# Design review: a nanobody against a CueP family metal-binding protein

The starting design is a 116-residue nanobody that sets all three CDR loops against strands and neighboring loops of a CueP family metal-binding protein from Bacillaceae. All structures and outcomes here are computed predictions, and real binding may differ.

Target sequence: MLRKWIVLLTMSCMIGLIGCSNEETSLSDEEVKTMIHEYSTDQLEATSASVNANQLIVEKDNETMAYDLPEEEFFLSIAPFQNATHPCTYHSLTGCQSELTDTTFDVYIEDADGNIIVNKEMTSFNNGFIDIWLPRNEKFYVTISYQDKEAKAELSTFDDDPTCITTMQLL

Starting nanobody: QVQLVESGGGLVQPGGRLRLSCAASGFTFEFTQIQWYRQSPGTERELVAAIQTSVDRTDYGDSVKGRFTISRDNAKTTVYLEMNSLKPEDTATYYCSAAKGAYWYWGRGTQVTVSS

Co-folded model of the target and the binder:
């Protein structure tokens, strides 16, 4: 009888430890990236959802939730434009809109050492943005091309950097 | 840290010419675009010309096409606006601007006055 009681107490402590652990503090990197994509494509609803350098911030039902981004990757959202743009610092997944929606760009990104990080076609969402995950705490040189036009920018991924880029005009 | 310094403004008669300069520092000059805007009192700011600093890709506002030419000298990190056939309607403060990261930066402007 005494051995059965010890086993039950041990299982109760293990359940208590599990209940107090990581379930309330963070999502996995892939879960947070999926959430960001689902807000960007209207598959999730919220009063607002935005991404700063470090967190996804969601307002829903008068509550604010904060989800940590991946430790080694920075979220960057870019809306290339031809004619009109708007100021933007932190990307609103639910609110930001730009003119070149559902548009396929050639995206080329080098780091400061000249290593190629991105070299592919990317299609903007119906909000006009393309979303890119880059290594943190680095400088990047971005070229975006569409038809016979291009835009170039020097961007960076430090803790105080904006996540929303609306300054890239295709010429 | 970003600095844009316009120069070359002045008073000129109709039909005259001026050359504006925008000296730039505090960013990688080859990885941006530089724009000239102008503003008269009581009006909205108007795009005049834009240039990419890595290649000769340019754009012009409709009101200045064929009269103004934007150019660059990357060794001097400077952009120029050649203004020909000036009209009284070209009277404005001219600003250069450049993007670095998410932000647009502006010079203090240079005054152009075309009067008869």
């Amino acid at each position: 009888m005494l051995r059965k009681w010890i086993v039950l107490l041990t299982m109760s402590c293990m359940i208590g430890l599990i209940g107090c652990s990581n379930e309330e503090t963070s999502l996995s990197d892939e879960e947070v990236k999926t959430m960001i994509h689902e807000y960007s494509t209207d598959q999730l609803e919220a009063t607002s959802a935005s991404v700063n350098a470090n967190q996804l911030i969601v307002e829903k039902d008068n509550e604010t939730m904060a989800y940590d981004l991946p430790e080694e990757e920075f979220f960057l959202s870019i809306a290339p434009f031809q004619n009109a743009t708007h100021p933007c610092t932190y990307h609103s997944l639910t609110g930001c809109q730009s003119e070149l929606t559902d548009t396929t760009f050639d995206v080329y990104i080098e780091d400061a050492d000249g290593n190629i990080i991105v070299n592919k076609e990317m299609t903007s969402f119906n909000n006009g943005f393309i979303d890119i995950w880059l290594p943190r705490n680095e400088k990047f040189y971005v070229t975006i091309s569409y038809q016979d036009k291009e835009a170039k920018a020097e961007l960076s991924t430090f803790d105080d950097d904006p996540t929303c880029i609306t300054t890239m005009q295709l010429l | 840290q970003v600095q844009l310094v316009e120069s070359g403004g002045g008073l000129v008669q109709p039909g005259g010419r001026l050359r504006l300069s925008c000296a730039a520092s505090g960013f990688t000059f080859e990885f941006t675009q530089i724009q000239w805007y102008r503003q008269s009192p009581g009006t909205e700011r108007e795009l005049v010309a834009a240039i990419q600093t890595s290649v000769d890709r340019t754009d012009y506002g409709d009101s200045v096409k064929g009269r103004f030419t934007i150019s660059r000298d990357n060794a001097k990190t400077t952009v120029y606006l050649e203004m020909n056939s000036l009209k009284p309607e070209d009277t404005a403060t001219y600003y250069c601007s450049a993007a670095k990261g998410a932000y647009w930066y502006w010079g203090r402007g240079t005054q152009v006055t075309v009067s008869s």

Numbering is sequential along each chain, without an antibody scheme. In CDR1, Phe31 lies across the target's Tyr141 and Lys152 to Glu154, while Gln33 meets the target's Gln169. CDR2 gathers around the target's Glu150 and terminal Leu171, and CDR3 covers its Pro162 and Thr167. Each mutant is built on the current lead, the best design so far, and compared with it.

## p.Gln33Leu

The p.Gln33Leu mutant is predicted to be affinity-enhancing and becomes the current lead. Leucine keeps glutamine's packing against the target's Gln169 but gives up the hydrogen bond, and the binder's Thr28 loses its bond to the target's Glu154. Nonpolar packing may be worth more here than a polar link.

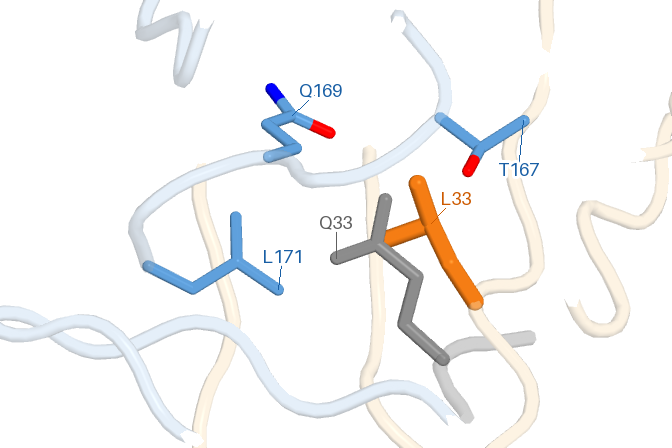
The p.Gln33Leu swap, with the old side chain gray, the new one orange, and target residues Thr167, Gln169 and Leu171 blue. These views use one predicted model apiece and draw its polar contacts as dashes; the text goes by what most predictions agree on, which may be fewer bonds.

## p.Ile51Leu

Modelled against the target, p.Ile51Leu brings essentially no change in affinity, so the lead stands. Both isomers only graze the target's Leu171. Nearby in CDR2, Ser54 and Val55 gain packing on the target's Lys152 and Glu150 respectively, while Arg57 loses its packing and salt bridge with Glu150.

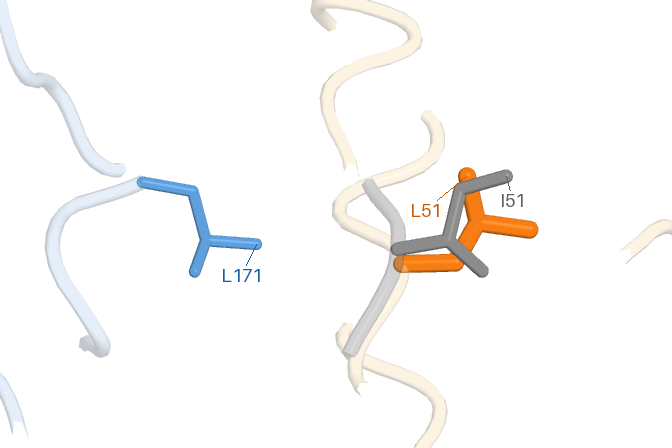
The p.Ile51Leu swap beside target Leu171.

## p.Ile51Arg

The p.Ile51Arg mutant is predicted to bind far less avidly than the current lead. Contact with the target's Leu171 stays marginal. The binder's Arg57 loses its salt bridge, but that also happens harmlessly with leucine. This position usually faces a nanobody's core, so a poorly accommodated charge is a plausible cause.

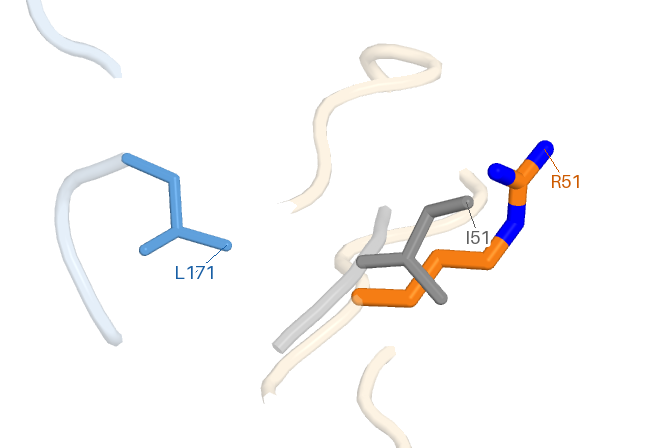
The p.Ile51Arg swap beside target Leu171.

## p.Leu33Tyr

Carrying p.Leu33Tyr, the nanobody is expected to be a weaker binder than the current lead. The ring rests on the target's Phe81 and Thr85 instead of Gln169. The binder's Phe31 also comes off the target's Tyr141, and Ala50 off its Leu171, suggesting that the extra bulk unseats neighboring contacts.

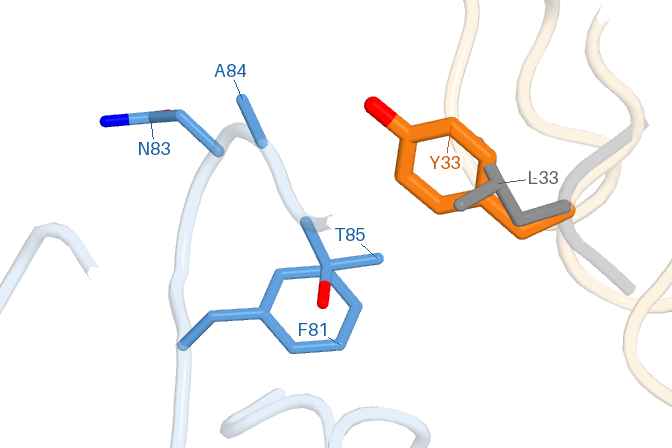
The p.Leu33Tyr swap near target Phe81, Asn83, Ala84 and Thr85, with the old binder overlaid on the new pose.

## p.Leu33Lys

With p.Leu33Lys, predicted binding appears greatly diminished. The packing against the target's Gln169 disappears, lysine finds no lasting partner, and the nanobody docks differently. A charge seems hard to accommodate where leucine sits.

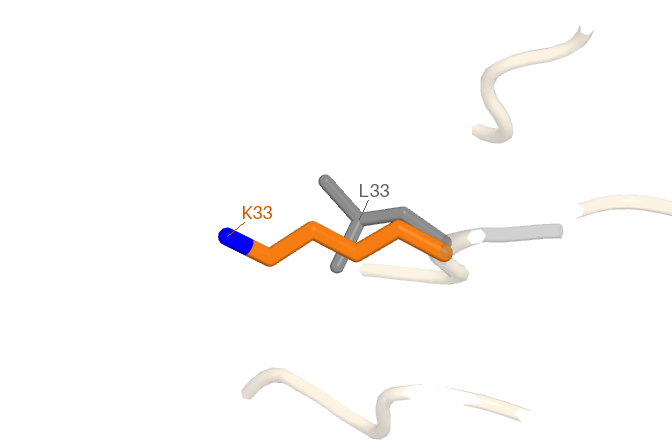
The p.Leu33Lys swap, with the old binder overlaid on the new pose and no target residue near enough to draw.

## p.Arg57Tyr

The p.Arg57Tyr mutant is predicted to be affinity-neutral and is not kept. Arginine hydrogen-bonds to the target backbone at Asp148 and Leu171, packs against Lys149, Glu150 and Leu171, and forms a salt bridge with Glu150. Tyrosine instead bonds to the target's Asn83 backbone in a shifted pose.

The binder's Leu33 moves from the target's Gln169 to Phe81, and its Gln52 replaces Gln35 as Gln169's bonding partner. Binder Tyr37 reaches target Pro87, while binder Phe31 leaves target Tyr141. These gains and losses apparently balance.

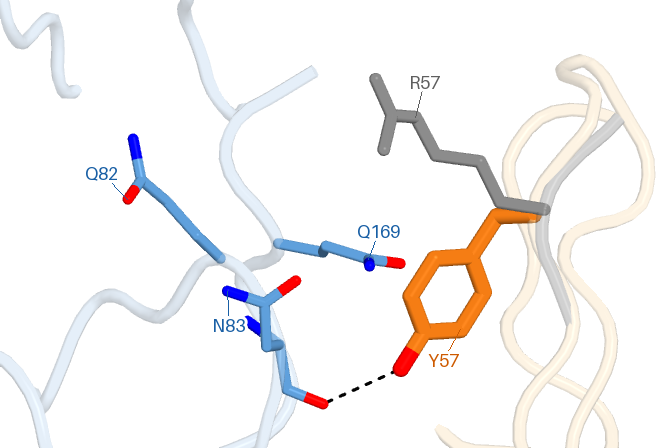
The p.Arg57Tyr swap near target Gln82, Asn83 and Gln169, with the old binder overlaid on the new pose.

## p.Leu33Ser

In the model, p.Leu33Ser causes a large loss in affinity. Serine scarcely reaches the target's Gln169, probably leaving empty the space leucine fills. Together, the swaps here point to a medium-sized, uncharged side chain, preferably nonpolar.

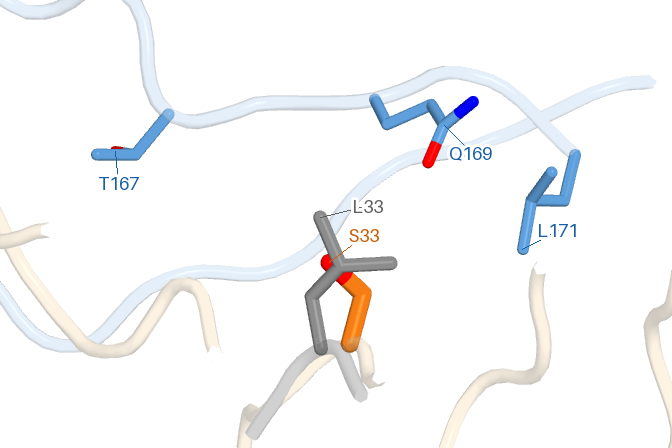
The p.Leu33Ser swap with target Thr167, Gln169 and Leu171.

## p.Arg57Asn

The p.Arg57Asn mutant is predicted to bind about as well as the current lead, which stays. Asparagine keeps the packing and backbone hydrogen bond with the target's Leu171 but drops the contacts with Asp148, Lys149 and Glu150. Arginine's wider network may add little because it must compete with water.

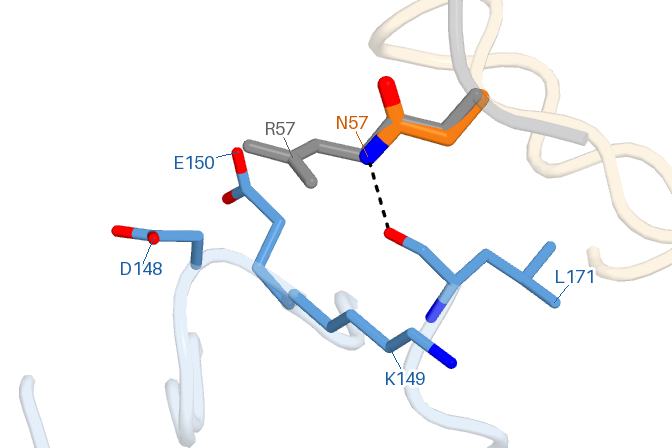
The p.Arg57Asn swap with target Asp148, Lys149, Glu150 and Leu171.

## p.Phe31Trp

Carrying p.Phe31Trp, the nanobody is expected to be a stronger binder, and this mutant becomes the current lead. Tryptophan lies against the same target residues as phenylalanine: Tyr141, Lys152 and Ala153. With no new partner, the gain may come from the broader ring covering this strand surface more fully.

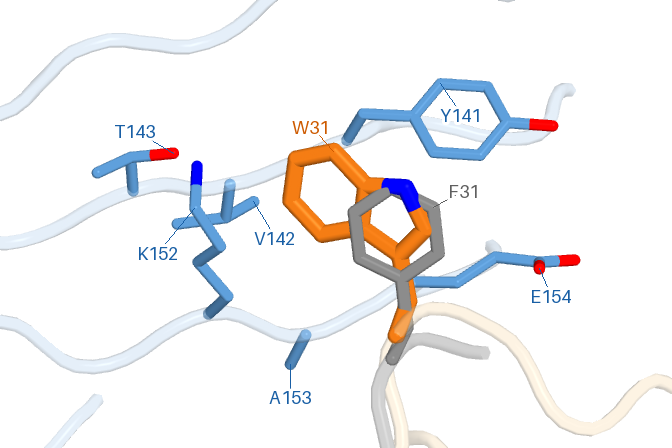
The p.Phe31Trp swap with target Tyr141 to Thr143 and Lys152 to Glu154.

## p.Thr28Gln

With p.Thr28Gln, predicted binding appears unaffected, and the swap is dropped. In the current lead this CDR1 threonine has no persistent contact with the target, and the longer glutamine finds none either.

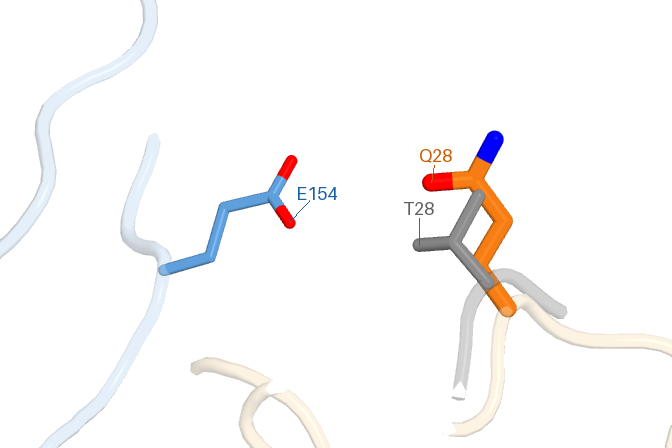
The p.Thr28Gln swap near target Glu154.

## p.Ala99Gly

The p.Ala99Gly mutant is predicted to be affinity-enhancing and takes over as the current lead. Removing the methyl group leaves this CDR3 position only brushing the target's Thr167. However, the binder's Trp104 gains packing against the target's Pro87 and Thr166, plus a hydrogen bond to Thr166. The extra room or backbone freedom may let the loop settle more closely.

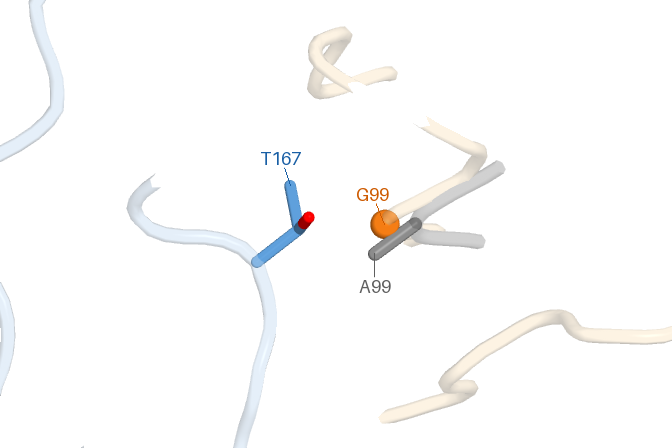
The p.Ala99Gly swap beside target Thr167.

## p.Ala102Val

Modelled against the target, p.Ala102Val gives a large loss in affinity. Valine keeps alanine's contact with the target's Pro162 and adds Ile165. Yet hydrogen bonds disappear between binder Tyr103 and target Asp161, and between binder Trp104 and target Thr166. The branched side chain may disturb how CDR3 sits.

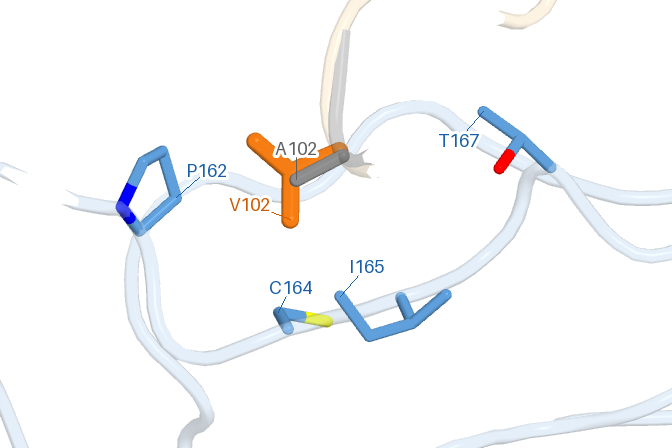
The p.Ala102Val swap with target Pro162, Cys164, Ile165 and Thr167.

## p.Val55Ser

The p.Val55Ser mutant is predicted to bind about as avidly as the current lead and is set aside. Valine rests on the target's Lys152, whereas serine just skims its Glu150. The binder's Gln52 picks up packing against Lys152, which may compensate.

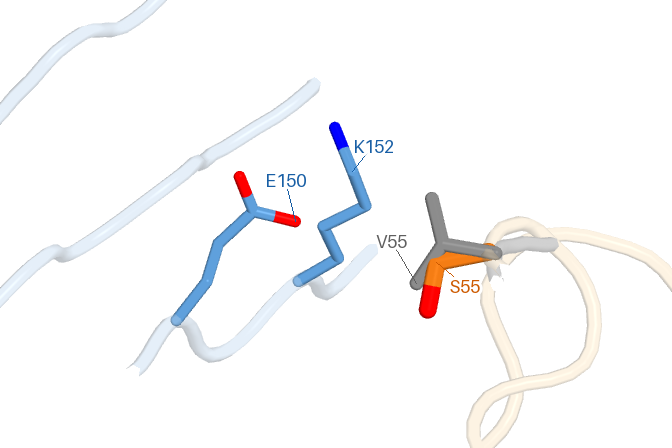
The p.Val55Ser swap with target Glu150 and Lys152.

## p.Gly101Ile

Carrying p.Gly101Ile, the nanobody is expected to be a weaker binder than the current lead. Isoleucine keeps the backbone hydrogen bond to the target's Thr167 and adds packing on its Pro162. The binder's Arg57 and Trp104 also gain contact with the target's Lys149 and Thr85 respectively.

Against this, the binder's Gln52, Tyr103 and Trp104 lose their respective hydrogen bonds to the target's Lys152 backbone, Asp161 and Thr166. A branched residue may strain a loop shape that glycine adopts easily.

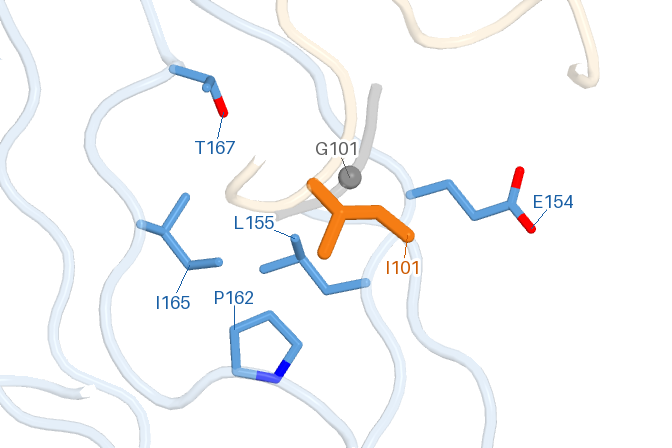
The p.Gly101Ile swap with target Glu154, Leu155, Pro162, Ile165 and Thr167.

## p.Tyr103Gln

With p.Tyr103Gln, predicted binding appears unchanged, and the lead stays. Tyrosine bonds to the target's Asp161 and lies against Pro162, while glutamine only grazes Pro162 and Thr167. The binder's Trp104 also loses its bond to the target's Thr166. Since both bonds can go at no evident cost, their loss alone probably does not explain the results at positions 101 and 102.

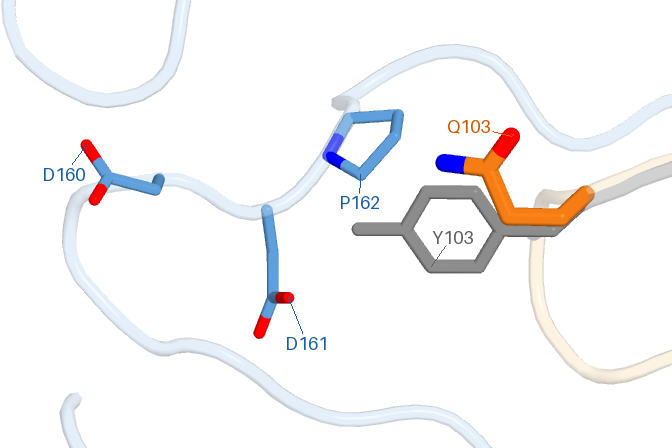
The p.Tyr103Gln swap with target Asp160, Asp161 and Pro162.

## p.Lys100Arg

The p.Lys100Arg mutant is predicted to be affinity-neutral and is not adopted. Both side chains form a salt bridge with the target's Glu154, so either positive group seems to serve.

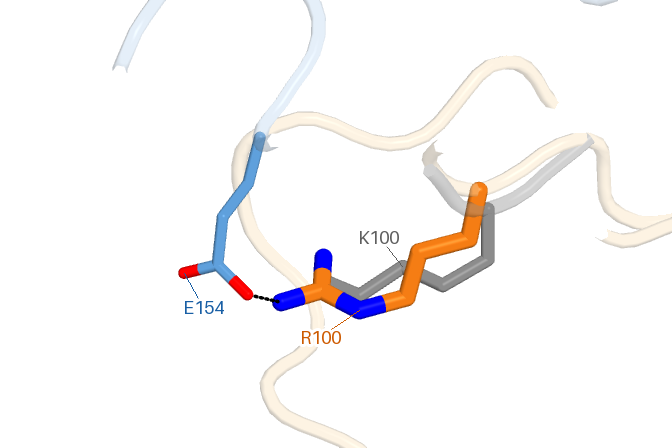
The p.Lys100Arg swap beside target Glu154.

## The resulting design

The best design is p.Phe31Trp + p.Gln33Leu + p.Ala99Gly. It is predicted to bind far better than the starting nanobody, and its interface is modelled with confidence.

Final nanobody: QVQLVESGGGLVQPGGRLRLSCAASGFTFEWTLIQWYRQSPGTERELVAAIQTSVDRTDYGDSVKGRFTISRDNAKTTVYLEMNSLKPEDTATYYCSAGKGAYWYWGRGTQVTVSS

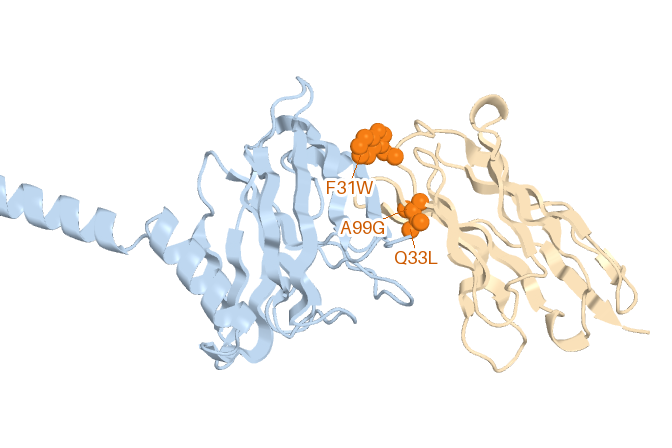
The whole final complex, with the target pale blue, the binder pale orange, and side chains that differ from the start as orange spheres.

## What this target wants from a binder

In CDR1, the predictions favor a broad aromatic at position 31, over the target's Tyr141, Lys152 and Ala153. At 33 they favor a medium-sized nonpolar residue against the target's Gln169, which the binder's Gln35 also hydrogen-bonds. Tyrosine, and especially lysine or serine, are best avoided at 33.

In CDR3, they favor small residues: glycine at 99 and 101 by the target's Thr167, and alanine at 102 against its Pro162. Branched side chains at 101 or 102 fare worse despite adding contacts. The binder's Trp104 spans the target's Phe81, Pro87, Thr166 and Thr167, though no swap tests it directly. Lysine or arginine at 100 pairs with the target's Glu154.

In CDR2, the predictions favor keeping position 51 aliphatic and avoiding arginine there. Binder positions 28, 55, 57 and 103 tolerate the swaps tried, even where hydrogen bonds or a salt bridge are lost. Overall, the predictions reward close packing from CDR1 and an uncrowded CDR3 more than a longer list of contacts.